Minibinder mutants against a DUF1036 protein

The target is a DUF1036 domain-containing protein from Hyphomicrobiales.

Target sequence: MKQAITPATIGLGLFLASALPASADFRLCNNTASRTSISLAYTDGEIWVSEGWWNLKPGACETLVRGPLAAEFYYVYAMDERGGEWKGKAFMCTRDREFRILGREDCYVRGFDRTGFFEVDTGKEAKNWTVQLTDPAPQKPTP

Starting binder: RRVRFPPDEMIVIAFPGDPDLVEATAAELAEFGREQAGDEIRDAQDAIRAVSRDLDLRRRLLDRFDRSR

This is the structural model for those sequences.
């Protein structure tokens, strides 16, 4: 006669130690010769968020969002120490100091700047995304 | 020098003052680099570095991978 012992060994020492797939992060690298400052924006469909600043030395990279990516679109603004900008037509609120701002409306009235971000469409793909900021095209000096 | 991109990683290259973005996999960038700039280009990082320094190469990259025209 076999006793059916309830398998109450819920001593869960056994999480599936899945070698989970890579987390599908959204990263940014400063592939320029200058220090850059980066802001990120995104929405969950209800609330817009803009965040800054990540400050990157030349050649440095940062993970801006750890995966999995919850949003389809991520928005980036960057500037360097020499006045160069990487920008676009998606306007968000920013300020000079470190920030995390909710909403993108009425930036000036709320005491913020209104700054144009460029758009990256990730399609919510389970892939790593890396944005590479590059220097301006070299310009021959004019005598 | 640090991290090699997996071949299917999506890479977005942004140039200042240029509204067009380049979007390609790491494998596509590496192949473009070897094809256009020579076999010293071993991977996507080398290709990105080369494009940052060469206006003709940048133009060819934009022609190949421009998502918006």
């Amino acid at each position: 006669m076999k006793q059916a012992i309830t398998p109450a060994t819920i001593g869960l020492g056994l999480f599936l130690a899945s070698a989970l797939p890579a987390s599908a992060d959204f990263r940014l690298c400063n592939n320029t010769a200058s220090r850059t400052s980066i802001s990120l924006a995104y929405t969950d469909g209800e609330i817009w968020v803009s965040e800054g600043w990540w400050n990157l030395k030349p050649g440095a990279c940062e993970t801006l969002v750890r995966g999995p990516l919850a949003a389809e679109f991520y928005y980036v603004y960057a500037m360097d120490e020499r006045g160069g900008e990487w920008k676009g037509k998606a306007f968000m609120c920013t300020r000079d100091r470190e920030f995390r701002i909710l909403g993108r409306e009425d930036c000036y009235v709320r005491g913020f700047d209104r700054t144009g971000f460029f758009e990256v469409d990730t399609g919510k793909e389970a892939k790593n995304w890396t944005v590479q900021l590059t220097d301006p095209a070299p310009q021959k000096p004019t005598p | 020098r640090r991290v090699r991109f997996p071949p299917d990683e999506m890479i977005v290259i942004a140039f200042p003052g240029d509204p067009d973005l380049v979007e390609a996999t790491a494998a596509e960038l590496a192949e473009f680099g070897r094809e256009q700039a020579g076999d010293e280009i071993r991977d996507a990082q080398d290709a990105i570095r080369a494009v940052s320094r060469d206006l003709d190469l940048r133009r060819r990259l934009l022609d190949r991978f421009d998502r918006s025209r």

All outcomes here are judged from the interfaces of computed structures, and nothing is measured.

Mutant 1. Binder Phe5 to Tyr, in a loop, is predicted to be helpful relative to the starting design. The ring still rests on target Thr130, and its hydroxyl adds a hydrogen bond to target Gln132, a possible source of the gain. This becomes the reference, on which mutants are built and judged until one improves on it.

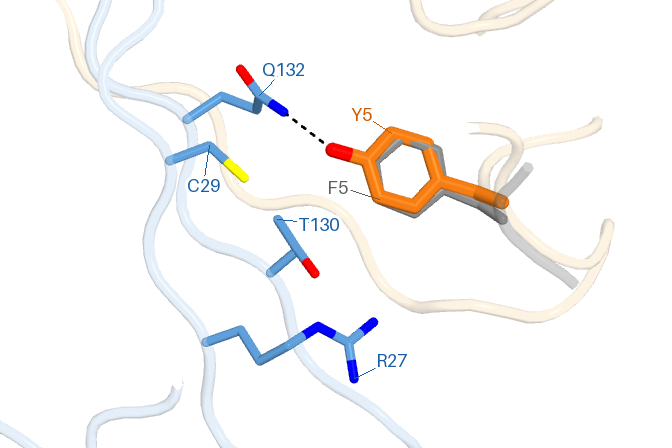
Phe5 to Tyr, with the old side chain gray, the new one orange, and target Arg27, Cys29, Thr130 and Gln132 blue. Here and below, any dashes link polar atoms that lie close in one sampled model; the discussion ignores those that don't recur across predictions.

Mutant 2. For binder Ser52 to Arg, in helix 2, the predicted effect is strongly negative. Serine only grazes target Asn31 and the Thr134–Pro138 loop. The mutant cannot be placed reliably on the target, so its contacts offer no explanation.

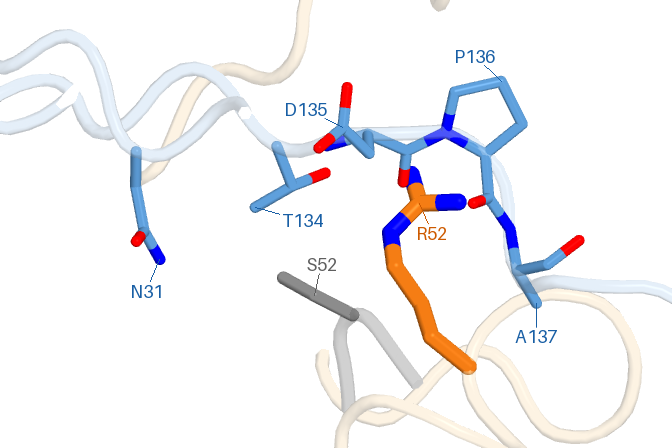
Ser52 to Arg, overlaid on the reference pose beside target Asn31 and Thr134 through Ala137.

Mutant 3. Binder Ser52 to Glu is predicted to be very harmful. Again, no dependable binding mode emerges. A carboxylate might be repelled by target Asp135, although that would not account for arginine's result.

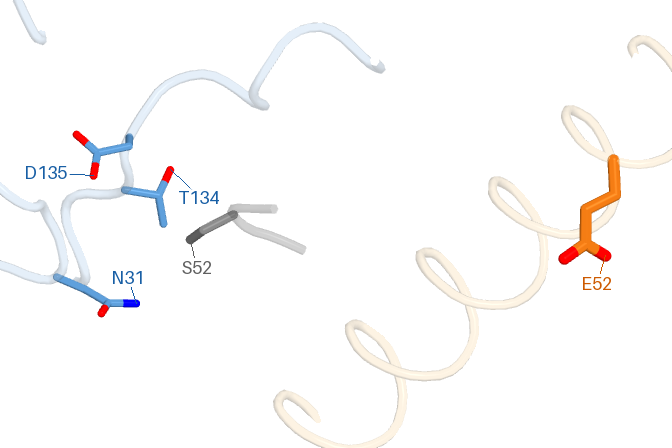
Ser52 to Glu, overlaid on the reference pose beside target Asn31, Thr134 and Asp135.

Mutant 4. Changing binder Leu21 to Glu, in strand 2, has a large negative predicted effect. Leucine lies against target Phe118, whereas the mutant's placement is uncertain. A charged group is probably a poor substitute for hydrocarbon against this aromatic ring.

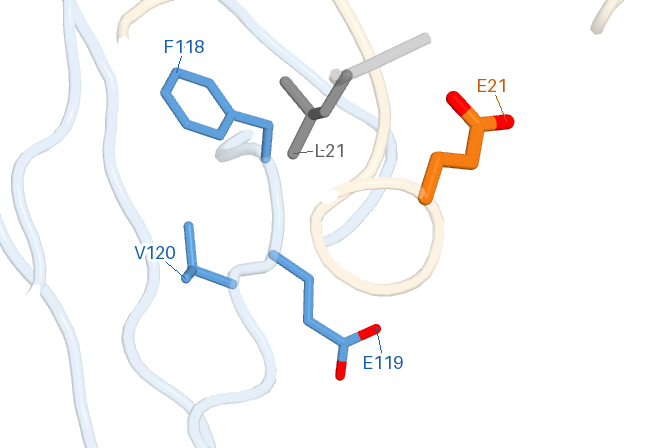
Leu21 to Glu, superimposed on the reference pose near target Phe118, Glu119 and Val120.

Mutant 5. In binder strand 1, Val12 to His is predicted to do severe harm. Valine pairs its backbone with target Thr130 and Gln132, while its side chain nestles against target Val120, Trp129 and Val131. Histidine yields no trustworthy complex, perhaps being too large and polar for this hydrophobic patch.

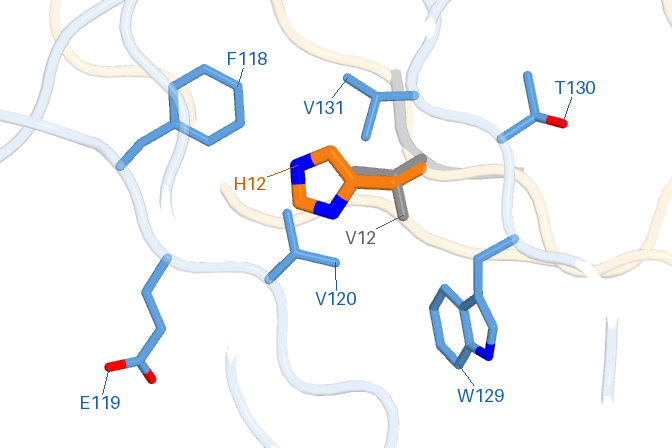
Val12 to His, with target residues including Val120, Trp129 and Val131.

Mutant 6. The predicted effect of binder Met10 to Gln, also in strand 1, is strongly negative. Either residue lies against target Lys127 and Trp129 and pairs its backbone with target Asn128 and Thr130. The unchanged contacts leave the loss unexplained, though partly burying a polar amide may cost more than burying methionine.

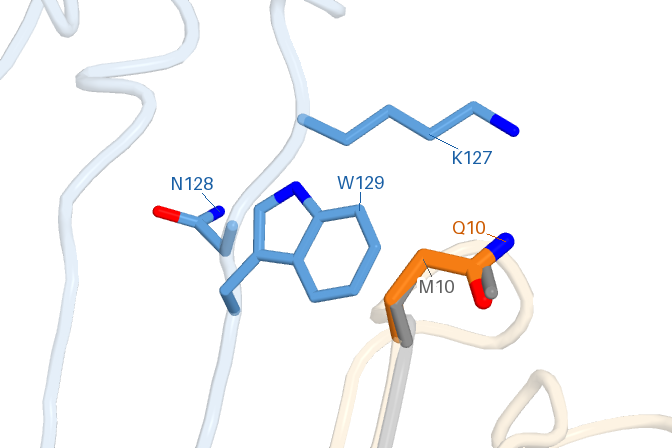
Met10 to Gln beside target Lys127, Asn128 and Trp129.

Mutant 7. Together, binder Ile13 to Asn in strand 1, Gly17 to Arg in a loop and Ser52 to Leu are predicted to be very harmful. In the reference, Ile13 brushes target Gln132 and Thr134, Gly17 shares a backbone hydrogen bond with target Glu85, and Ser52 makes only glancing contact. The mutant has no well-defined position on the target, and no single mutation can be blamed.

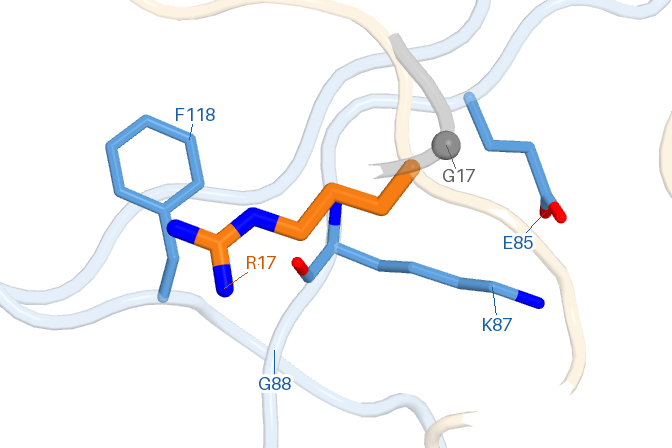
Gly17 to Arg near target Glu85, Lys87, Gly88 and Phe118.

Mutant 8. Binder Glu23 to Val, in strand 2, has a positive predicted effect. Both side chains touch target Trp129, but valine offers the indole a nonpolar surface and generally favors strands. Either property could contribute. This mutant is the new reference.

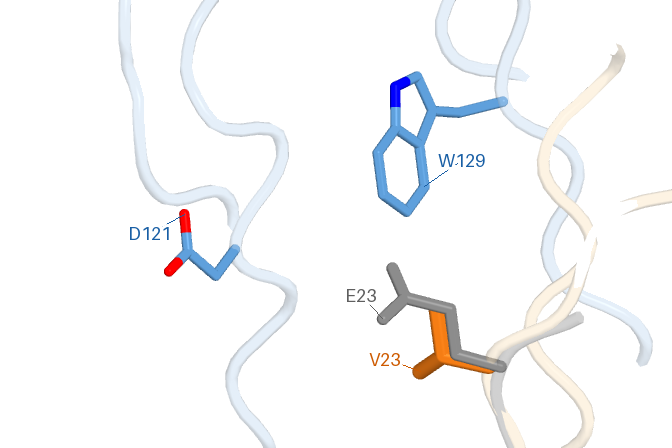
Glu23 to Val beside target Asp121 and Trp129.

Mutant 9. Combining binder Leu21 to Glu, Ile48 to Val in helix 2 and Leu55 to Phe in helix 3 is predicted to be harmful. Positions 21 and 48 still meet target Phe118 and Gln132, respectively, while position 55 switches from target Ala137 to Lys140. Glu21 is a likely contributor given mutant 4, but the effects are not separated here.

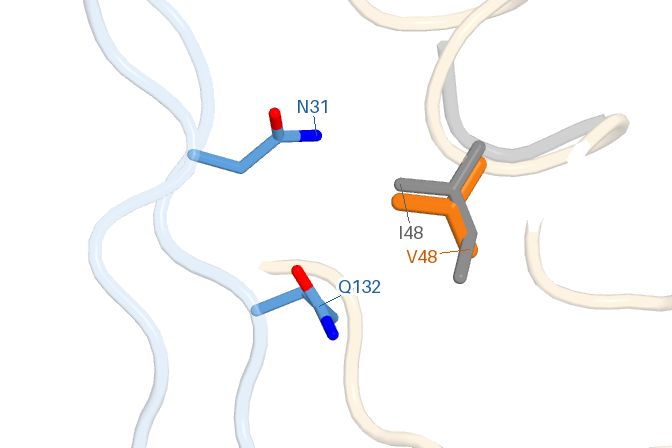
Ile48 to Val near target Asn31 and Gln132.

Mutant 10. Binder Phe15 to Ser, in the loop after strand 1, is predicted to help. A hydrogen bond to target Thr134 replaces the ring's packing there, suggesting that a small polar partner suits this threonine. Elsewhere, binder Ser52 gains a hydrogen bond to the backbone of target Asp135, and binder Val12 loses touch with target Val120. Ser15 joins the reference.

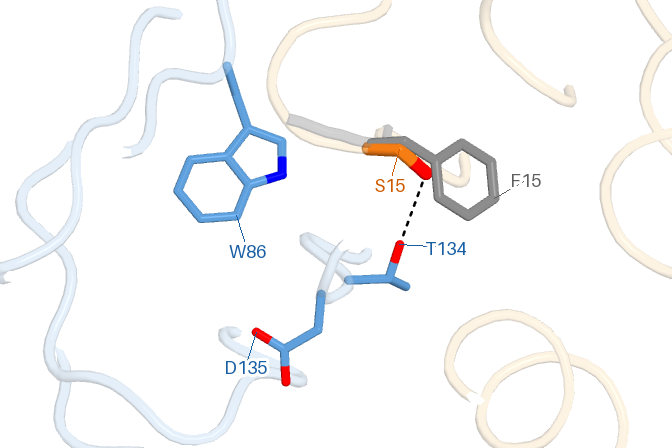
Phe15 to Ser with target Trp86, Thr134 and Asp135.

Mutant 11. Binder Ser52 to Arg, made on this newer reference, has a strongly negative predicted effect. Serine's hydrogen bond to the backbone of target Asp135 disappears, and arginine finds no consistent partner, which may explain the drop. Target Gln132 also loses contact with binder Ile48 and meets binder Ile11 instead.

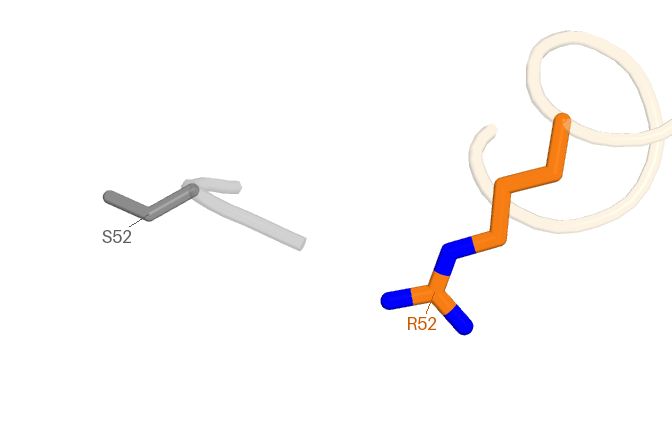
Ser52 to Arg, with the reference binder overlaid on the mutant pose and no target residue near enough to draw.

Mutant 12. The combination of binder Glu9 to Thr in a loop, Ser52 to Arg and Asp66 to Gly in strand 3 is predicted to be helpful. Thr9 stays against target Asn128 but lacks glutamate's hydrogen bond to target Thr130. Arg52 now lies along target Asn31 and Thr32, keeps the hydrogen bond to the Asp135 backbone, and adds a salt bridge to Asp135 and a backbone hydrogen bond with target Ala137. Position 66 has no lasting target contact before or after. Since Arg52 alone is predicted to harm the same reference, one or both accompanying mutations may let it settle, perhaps by removing negative charge. All three enter the reference.

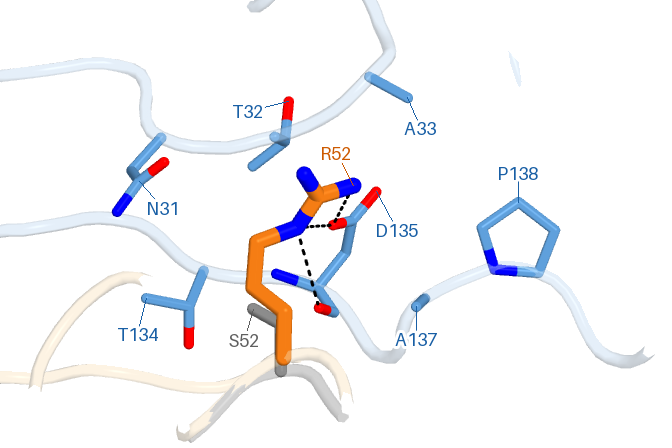
Ser52 to Arg among target residues including Asn31, Thr32, Asp135 and Ala137.

Mutant 13. At the binder's C-terminus, Arg69 to Lys is predicted to be harmless. Lysine loses arginine's packing and salt bridge with target Glu119, and binder Pro16 parts from target Asp135. These contacts appear dispensable, but without a gain the reference keeps Arg69.

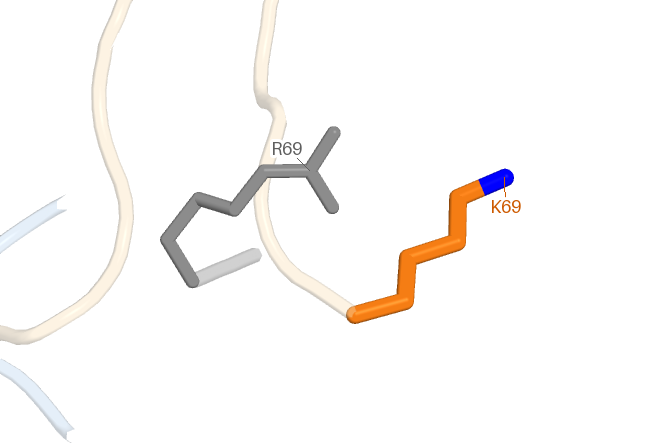
Arg69 to Lys, with the reference binder overlaid on the mutant pose and no target residue within drawing range.

Mutant 14. For binder Met10 to Asn, the predicted harm is large. Asparagine keeps the backbone pairing and the contact with target Trp129, but trades packing against target Lys127 for a hydrogen bond to target Glu125. Binder Ile13 also leaves target Thr134, and binder Arg52 loses its backbone bond with target Ala137. As with glutamine, a polar amide seems ill suited here.

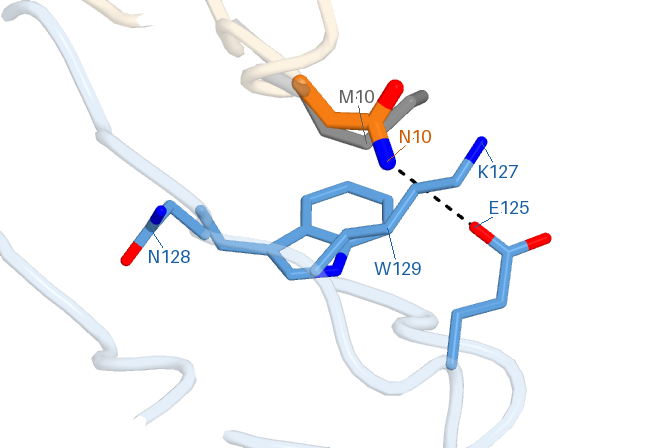
Met10 to Asn with target Glu125, Lys127, Asn128 and Trp129.

Mutant 15. Binder Met10 to Tyr has a negative predicted effect. Tyrosine preserves the backbone pairing and the packing against target Lys127 and Trp129, and binder Asp8 gains a salt bridge to that lysine. The contacts do not explain the decline, though flexible methionine may fit better than a rigid ring.

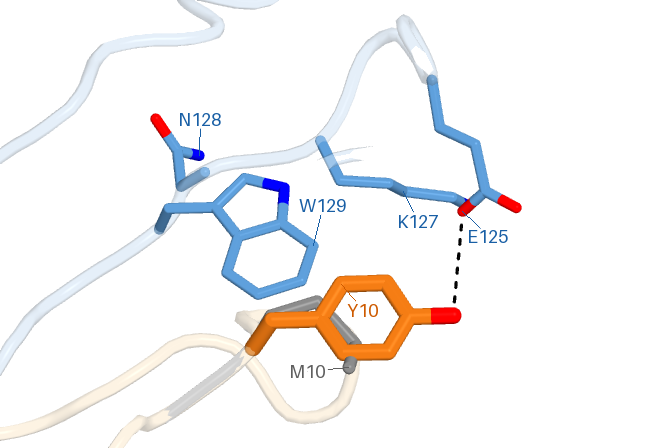
Met10 to Tyr beside target Glu125, Lys127, Asn128 and Trp129.

Mutant 16. Returning binder Tyr5 to Phe is predicted to be roughly neutral. The ring remains on target Thr130 without the hydrogen bond to target Gln132. The hydroxyl's benefit in mutant 1 therefore seems to depend on the rest of the binder. The reference retains Tyr5.

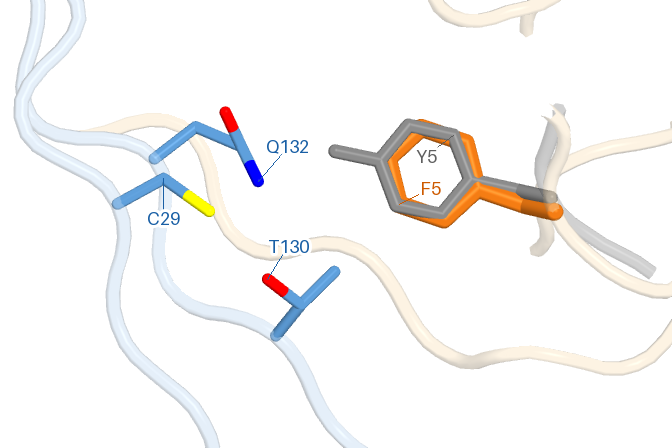
Tyr5 to Phe near target Cys29, Thr130 and Gln132.

Mutant 17. Binder Ala14 to Val, in strand 1, is predicted to be harmless, with no clear gain. Valine keeps the backbone hydrogen bonds to target Trp86, Gln132 and Thr134, and extends its packing beyond target Phe118 to Trp86 and Leu133. Losses nearby may offset this: binder Pro16 leaves target Asp135 and Pro136, and binder Gly17 no longer bonds to target Glu85. Ala14 stays.

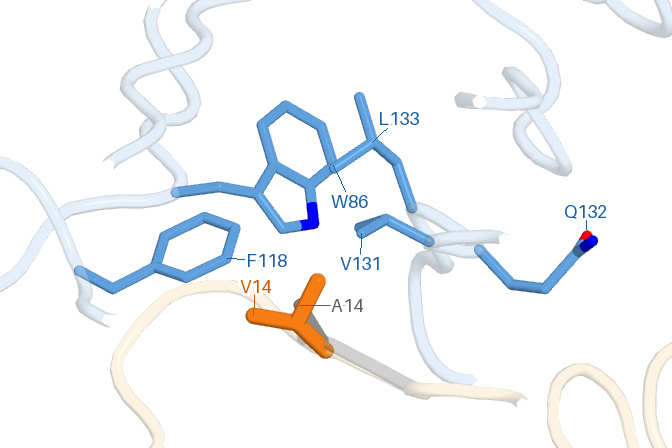
Ala14 to Val with target Trp86, Phe118, Val131, Gln132 and Leu133.

The best design overall is mutant 12, which has a confidently modelled interface and is predicted to be far better than the start. It carries Phe5 to Tyr, Glu9 to Thr, Phe15 to Ser, Glu23 to Val, Ser52 to Arg and Asp66 to Gly.

Final binder: RRVRYPPDTMIVIASPGDPDLVVATAAELAEFGREQAGDEIRDAQDAIRAVRRDLDLRRRLLDRFGRSR

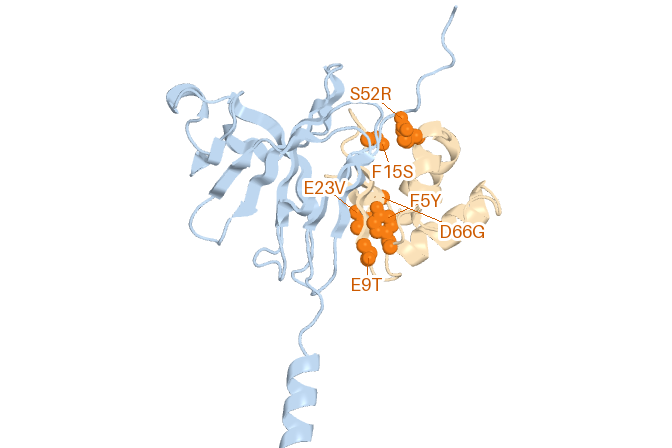
The whole final complex, with the target pale blue, the binder pale orange and side chains that differ from the start as orange spheres.

Against this target, the predictions favor a binder strand whose positions 10, 12 and 14 pair with the target backbone from Asn128 to Thr134 and carry nonpolar side chains. Methionine is preferred at 10 over amides or tyrosine, valine is preferred at 12 over histidine, and 14 accepts alanine or valine. Alongside, binder Leu21 and Val23 cover target Phe118 and Trp129, and glutamate is best avoided at both positions.

Around this core, the predictions favor serine at binder position 15, bonding to target Thr134, and tyrosine at 5, although phenylalanine does about as well in the final background. The terminal salt bridge to target Glu119 appears optional. Binder Arg52 can engage target Asp135, but it is favored only in the company of binder Thr9 and Gly66. As lone mutations, arginine and glutamate at 52 are both predicted to be very harmful.